# A nanobody against ribosomal protein uS8

A phenylalanine on a loop of the target meets aromatic and aliphatic side chains from several parts of the starting nanobody. That target is small ribosomal subunit protein uS8 from Hyphomicrobiales. All structures and binding effects here are computed, not measured.

Target sequence: MTDPLGDMLTRIRNALARRKSFVLAPYSVIRSKVLDVMQEEGYINGYVRVECGKGKYELKIELKYYKASPVIRNLKRISKSGRRIYVAVKDIPQVFNGLGITIISTSKGVMADHQARKCNVGGEVLCSIF

Starting nanobody: QVQLVESGGGLVQAGGSLRLSCTASGRTSSIWLVAWFRQAPGKEREFLATVDWDDGSTYYMDSVKGRFTISRDKGKNTVYLQMDSLKPEDTAVYYCTALAYSSSPSEYWGQGTQVTVSS

Structure prediction before any mutation:
């Protein structure tokens, strides 16, 4: 897999399409940091790191629904391994005037677009959620 | 720059149908999401439906689910909103909007097309 974050997001999309209660993805620090933002912004119920072998870990991601519909309406990988998207704070994309978010990897951490603007930092646009 | 042009609006009797079109031109290669919004007089702009440009997956608000269908034709750079079983409360200006990455601005709006549903 040449895009581990994109792989996790695809697993989430597929699980939501099938109305699964949770989904597993391989562990990594960047994946967990993206999930932290998703939880803080109310798009997932949460996640836990679970051991699946000696020295190997997975993320068990608890998916969120409202009246049988996924809370996540659209989940898109923006920056990819073959095409990285970096923005200054002034150019951070806004998703439908704030109805959604982008998740930005900055020098001050992985955060939602509104948090990056408050911290006055730009960075790599990892994904968008609506 | 991306330019969006809506068409297909007009006057229709309650229970009737209309098909709205939204054609994108300019630097369309970075579009990832297209949505329809509407705004009735004196009301706030309302999100209706969205389509993912790459995989075609859709999402609908409950107010239009089952009556409206969003679709896209990548070959024509066009998004459609098929509106069936129209009601007087569907009267509004309908806007097409698109999100594009690696673009400034990242969000584009059409000028809107009027839909009027008479009782």
């Amino acid at each position: 897999m040449t895009d581990p974050l994109g792989d996790m997001l695809t697993r989430i999309r597929n699980a939501l399409a099938r109305r699964k209660s949770f989904v597993l993805a391989p562990y990594s620090v960047i994946r967990s940091k993206v999930l932290d933002v998703m939880q803080e912004e109310g798009y997932i119920n949460g996640y836990v790191r679970v051991e699946c072998g000696k020295g190997k870990y997975e993320l068990k991601i608890e998916l969120k629904y409202y009246k049988a519909s996924p809370v996540i309406r659209n989940l898109k990988r923006i920056s990819k391994s073959g095409r990285r998207i970096y923005v200054a704070v002034k150019d951070i994309p806004q998703v439908f005037n704030g109805l959604g978010i982008t998740i930005i990897s900055t020098s001050k951490g992985v955060m939602a677009d509104h948090q990056a603007r408050k911290c006055n930092v730009g960075g790599e646009v990892l994904c968008s959620i609506f | 720059q991306v330019q969006l042009v809506e068409s297909g609006g007009g006057l229709v009797q309650a229970g009737g149908s209309l098909r709205l079109s939204c054609t994108a031109s300019g630097r369309t290669s970075s579009i990832w999401l297209v949505a329809w919004f509407r705004q009735a007089p004196g009301k706030e702009r309302e999100f209706l439906a969205t389509v993912d440009w790459d995989d075609g997956s859709t999402y609908y608000m409950d107010s239009v689910k089952g009556r409206f269908t969003i679709s896209r034709d990548k070959g024509k750079n066009t998004v459609y909103l098929q509106m069936d079983s129209l009601k007087p409360e569907d009267t509004a200006v309908y806007y097409c909007t698109a999100l594009a990455y690696s673009s400034s601005p990242s969000e584009y709006w059409g000028q809107g097309t009027q839909v009027t549903v008479s009782s």

Numbering runs sequentially along each chain, not by an antibody scheme. Each round makes substitutions in the template, meaning the best nanobody so far.

## The Phe96 loop and the neighbouring strands

Round 1 makes Thr97Met in CDR3, where threonine rests against the target's Phe96. The predicted binding call is a large loss. The variant has no reliable placement on the target, possibly because methionine is too long for the space.

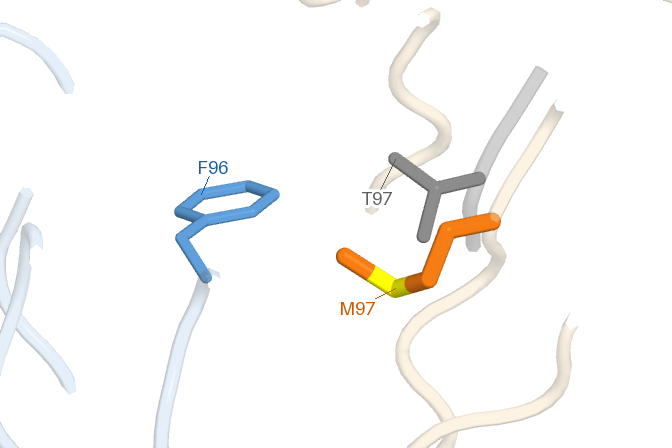
Thr97Met beside target Phe96, with the old side chain gray, the new one orange and target residues blue. Throughout, dashed lines are the polar contacts of just the one model drawn; the text follows the consensus of the predictions, so the two can differ.

Round 2 tries Leu33Thr/Tyr59Leu. Leu33 in CDR1 touches the target's Asn74, Phe96 and Phe130, while Tyr59 in CDR2 meets its Arg73. The computed verdict is strongly destabilizing for binding, and no dependable complex emerges. Both substitutions shrink a contacting side chain, so either could be responsible.

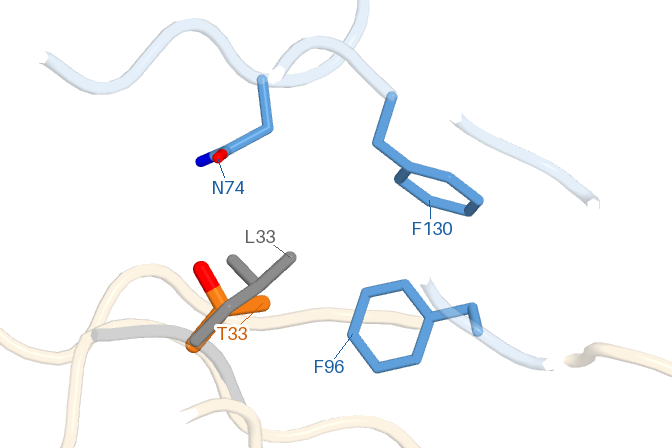
Leu33Thr with target Asn74, Phe96 and Phe130.

In round 3, Ala35Phe/Ser106Tyr replaces small residues lying against the target's Phe96 and Pro93, respectively. Swap these in and the nanobody is predicted to be a much weaker binder. Its position becomes uncertain, perhaps because one or both rings crowd the loop.

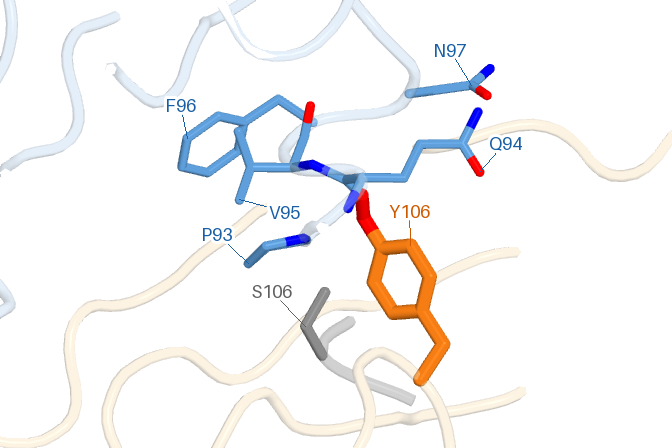
Ser106Tyr beside the target loop from Pro93 to Asn97.

Round 4 tests Trp32Pro/Tyr59His. Trp32 in CDR1 covers the target's Lys76, Ile78 and Ser128, hydrogen bonding to the serine, and Tyr59 contacts target Arg73. One would expect this variant to bind far more weakly than the template. No trustworthy arrangement is found. Proline removes a broad ring and constrains the backbone, though histidine may also contribute.

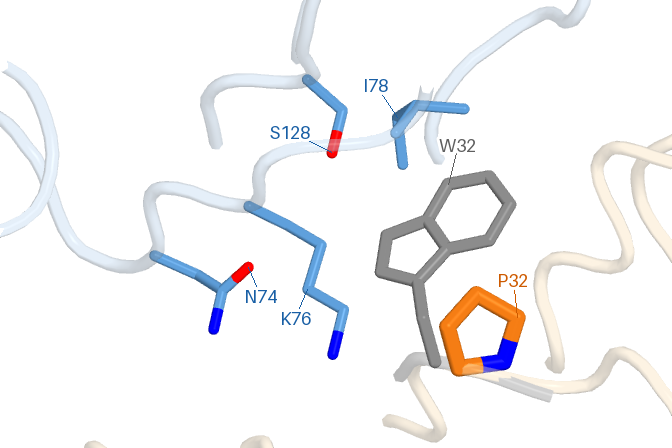
Trp32Pro with target Asn74, Lys76, Ile78 and Ser128.

Round 5 brings Trp32Tyr/Leu33Met to the residues spanning the target's Lys76, Ile78 and Ser128, and its Asn74, Phe96 and Phe130. With these applied, predicted binding persists about unchanged, so the template stays. Tyr32 covers the same residues without the hydrogen bond, Met33 misses Phe130, and the binder's Asp52 loses its hydrogen bond to target Asn74. Retaining aromatic and greasy character may be enough here.

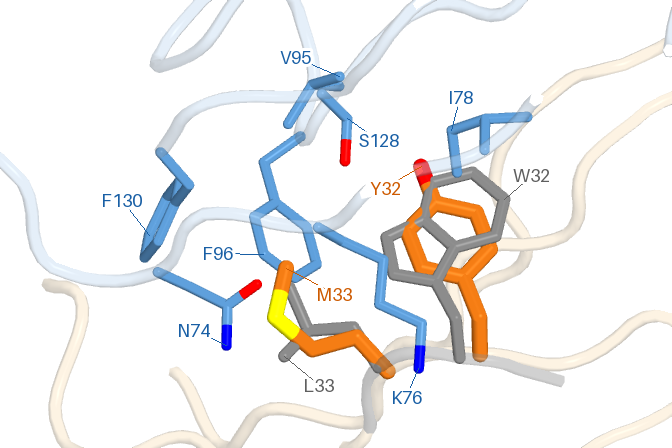
Trp32Tyr/Leu33Met among target residues including Lys76, Ile78, Phe96 and Phe130.

Round 6 shortens CDR3 side chains with Leu99Val/Glu107Asp. Both original residues touch the target's Phe96, and Leu99 also meets its Val95. The predicted call is a gain, and this becomes the template. Those contacts survive, and Asp107 adds a hydrogen bond to the backbone of target Asn97. Elsewhere, the binder's Trp32 reaches target Pro93, and its Tyr59 bonds to the backbone of target Pro70. The shorter acid may suit the loop better, but neither substitution is tested alone.

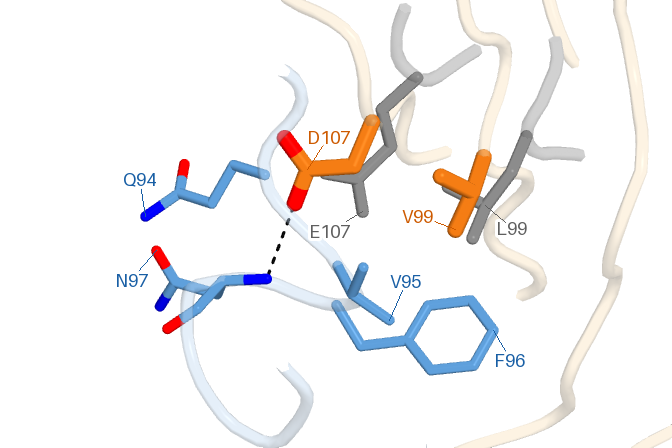
Leu99Val/Glu107Asp beside target Gln94, Val95, Phe96 and Asn97.

## Around Phe130 and Phe96

Round 7 introduces Leu33Val/Thr50Tyr. Both original residues touch the target's Phe130, and Leu33 also meets its Asn74 and Phe96. The modelled verdict is severely destabilizing for binding, with no credible docking. Valine may fall short, tyrosine may crowd Phe130, or both.

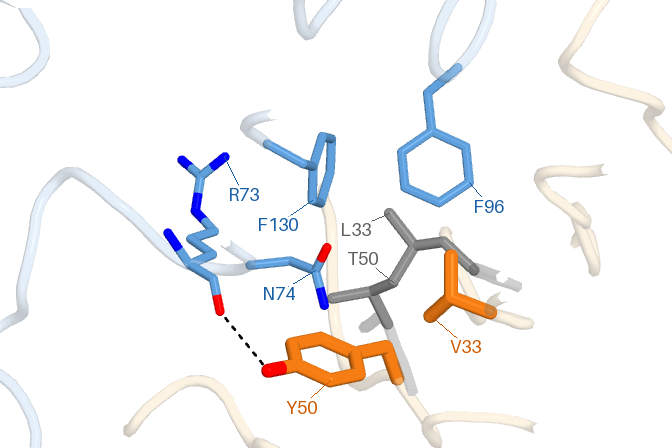
Leu33Val/Thr50Tyr with target Arg73, Asn74, Phe96 and Phe130.

Round 8 returns to the threonine against target Phe96 with Thr97Ala. The swap yields a stronger predicted binder, which becomes the template. Alanine keeps the contact. Taken with the methionine result, this suggests a tight space where a methyl group suffices.

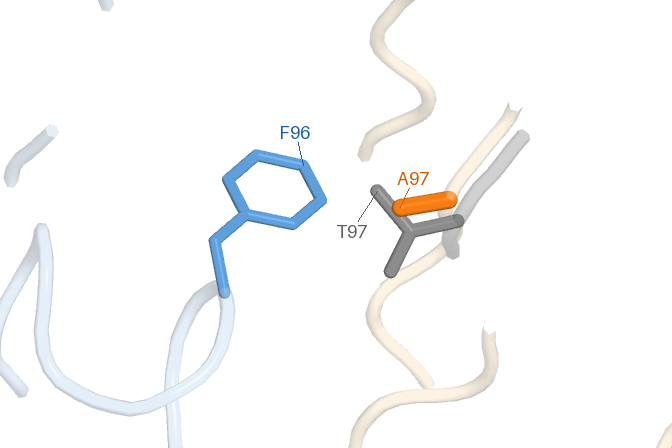
Thr97Ala beside target Phe96.

## CDR3 along the Pro93 to Asn97 stretch

Round 9 makes Ala100Ser at a position without persistent target contact. One would expect it to bind about as tightly as the template, which is retained. Serine also stays clear of the target, probably explaining the indifference, although the binder's Asp107 loses a contact with target Gln94.

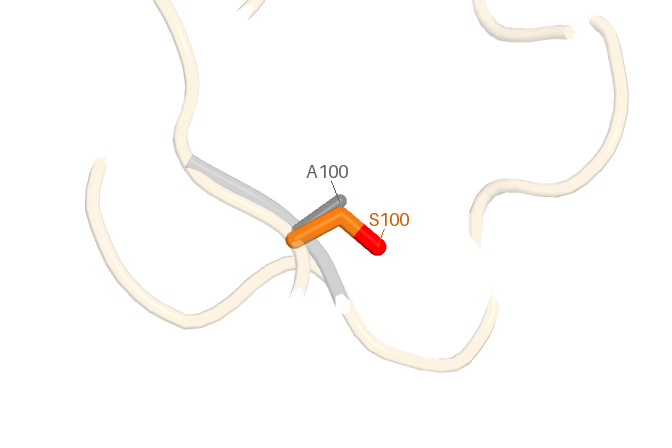
Ala100Ser, with no target residue near enough to draw.

Round 10 combines Ala97Ser/Asp107His. Ala97 touches the target's Phe96, while Asp107 contacts its Gln94 and Phe96 and hydrogen bonds to the backbone of its Phe96 and Asn97. With this pair applied, binding is predicted to weaken. Ser97 only grazes Phe96, and His107 touches it without the backbone bonds. The nanobody shifts: its Trp32 leaves target Ile78 and Ser128 for Asn74 and Val95, and its Phe37 loses target Leu99. Poorer anchoring at either substituted position could explain the slip.

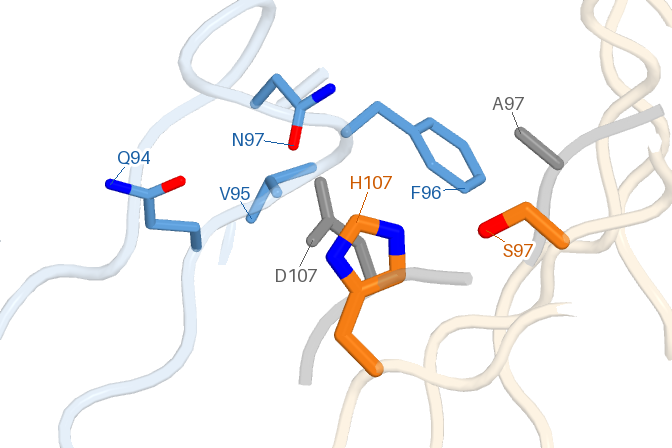
Ala97Ser/Asp107His beside target Gln94, Val95, Phe96 and Asn97.

Round 11 tries Tyr101Trp/Ser106Arg. Tyr101 lies against the target's Ile78, while Ser106 touches its Pro93 and bonds to its Gln94 backbone. The computed binding call is a loss. Trp101 moves to target Ile85, Val87 and Pro93, and Arg106 merely brushes Gln94. The new hydrophobic contacts apparently do not make up for those surrendered.

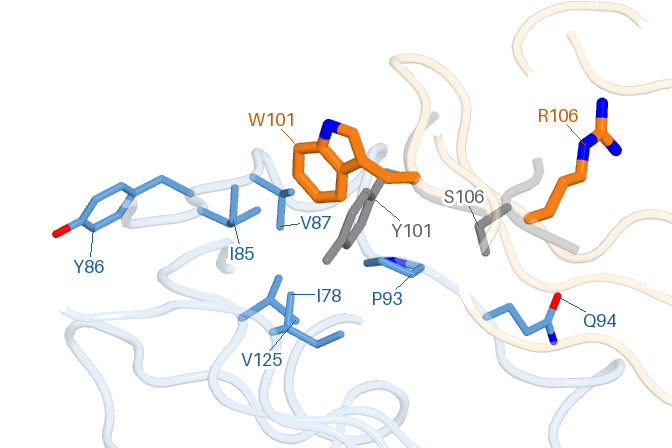
Tyr101Trp/Ser106Arg among target residues including Ile78, Ile85, Val87, Pro93 and Gln94.

## The strand from Arg73 to Lys76 and its surroundings

Round 12 tests Tyr59Gln/Ala97Val. Tyr59 touches the target's Pro70 and Arg73 and bonds to the Pro70 backbone, and Ala97 meets target Phe96. The predicted verdict is heavily destabilizing for binding, and no convincing complex forms. Valine may overfill the space by Phe96, but losing the tyrosine ring could matter as much.

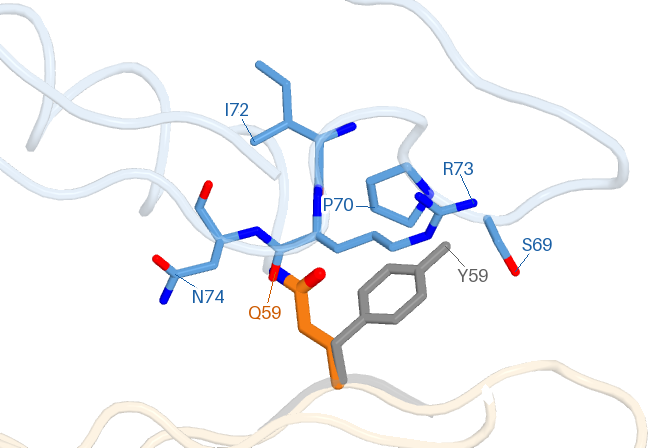
Tyr59Gln, laid onto the earlier design's pose, with target Ser69, Pro70, Ile72, Arg73 and Asn74.

Round 13 makes Trp32Tyr/Thr50Asn. Trp32 covers the target's Lys76, Ile78, Pro93 and Ser128, bonding to the serine, and Thr50 touches target Phe130. Swap these in and the nanobody ends up a stronger predicted binder, taking over as template. Tyr32 gives up Pro93 but keeps the rest, this time including the hydrogen bond. Asn50 only skims target Arg73, Asn74 and Phe130. These contacts do not explain the gain, and neither substitution can be credited alone.

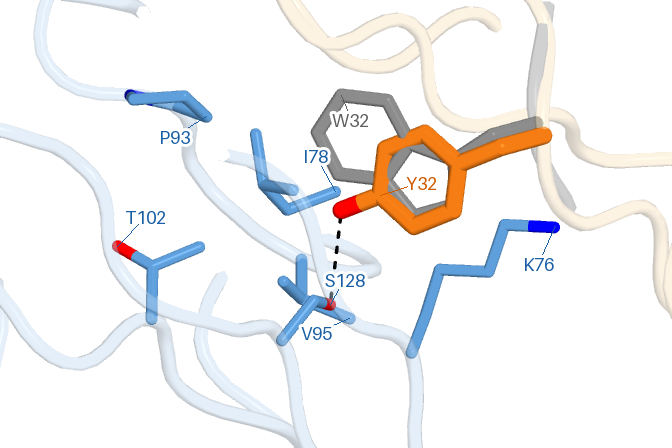
Trp32Tyr with target residues including Lys76, Ile78, Pro93 and Ser128.

Round 14 introduces Leu33Trp/Asp52Tyr. Leu33 contacts the target's Asn74, Phe96 and Phe130, while Asp52 hydrogen bonds to its Asn74 and forms a salt bridge with its Lys76. One would expect far weaker binding than the template's. The variant finds no reliable position, plausibly through added bulk, the lost charge pair, or both.

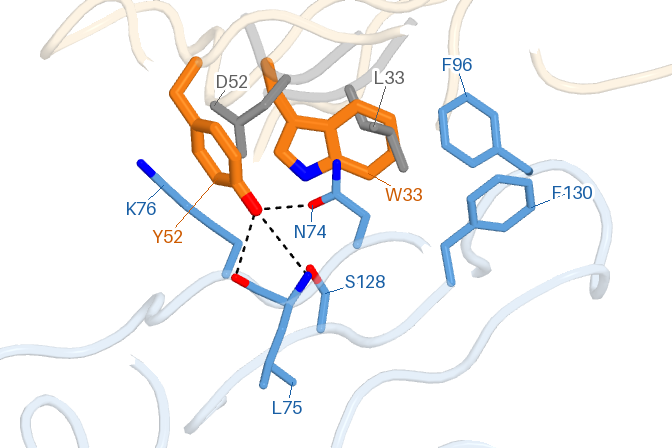
Leu33Trp/Asp52Tyr among target residues including Asn74, Lys76, Phe96 and Phe130.

Round 15 applies Tyr59Trp to the ring that touches target Pro70 and Arg73 and bonds to the Pro70 backbone. Predicted binding holds about level, and the template stays. Tryptophan keeps the bond and the Arg73 contact while leaning against target Ser69. The binder's Asn50 settles against target Phe130, and its Asp62 loses a hydrogen bond to Ser69. Either large aromatic donor seems able to serve.

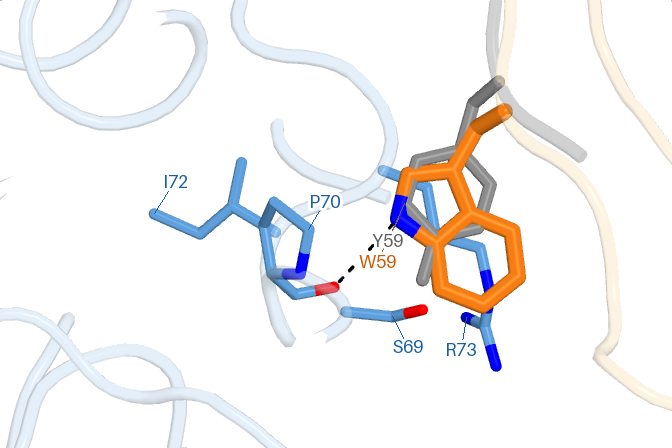
Tyr59Trp with target Ser69, Pro70, Ile72 and Arg73.

## What this surface asks of a binder

The best design comes from round 13 and carries Trp32Tyr/Thr50Asn/Thr97Ala/Leu99Val/Glu107Asp. It is predicted to bind far better than the starting nanobody, with a confidently modelled interface.

Final nanobody: QVQLVESGGGLVQAGGSLRLSCTASGRTSSIYLVAWFRQAPGKEREFLANVDWDDGSTYYMDSVKGRFTISRDKGKNTVYLQMDSLKPEDTAVYYCAAVAYSSSPSDYWGQGTQVTVSS

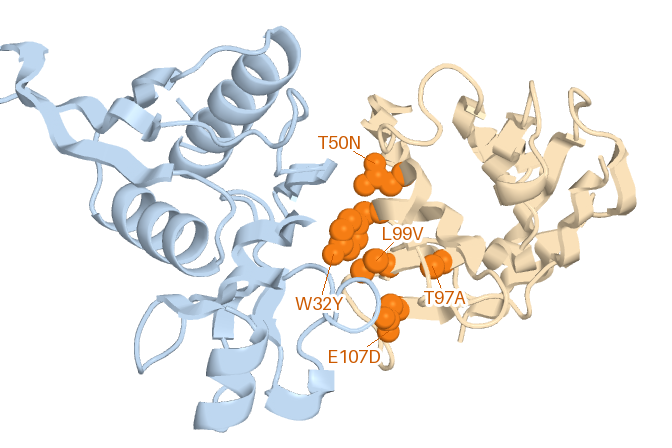
The whole final complex, with the target pale blue, the binder pale orange and side chains that differ from the start as orange spheres.

The predictions favor enclosing the target's Phe96 with the binder's compact Ala35, Ala97 and Val99, alongside its Leu33 and framework Phe37 and Trp109. The best design holds that loop's backbone through short polar side chains, Ser106 and Asp107.

On the strands, the favored binder sets aromatics at 32 and 101 against target Ile78, Phe47 against target Phe130, and Asp52 and Asp54 against target Lys76. Tyrosine or tryptophan at binder position 59 covers target Arg73 and bonds to the Pro70 backbone.

The clearest thing to avoid is a long side chain at binder position 97. Bulk at 35, 50 or 106, marked size changes at 33, smaller residues at 59, proline at 32 and losing the acid at 52 or 107 also accompany predicted losses, though only in paired substitutions, so each remains a caution rather than a rule.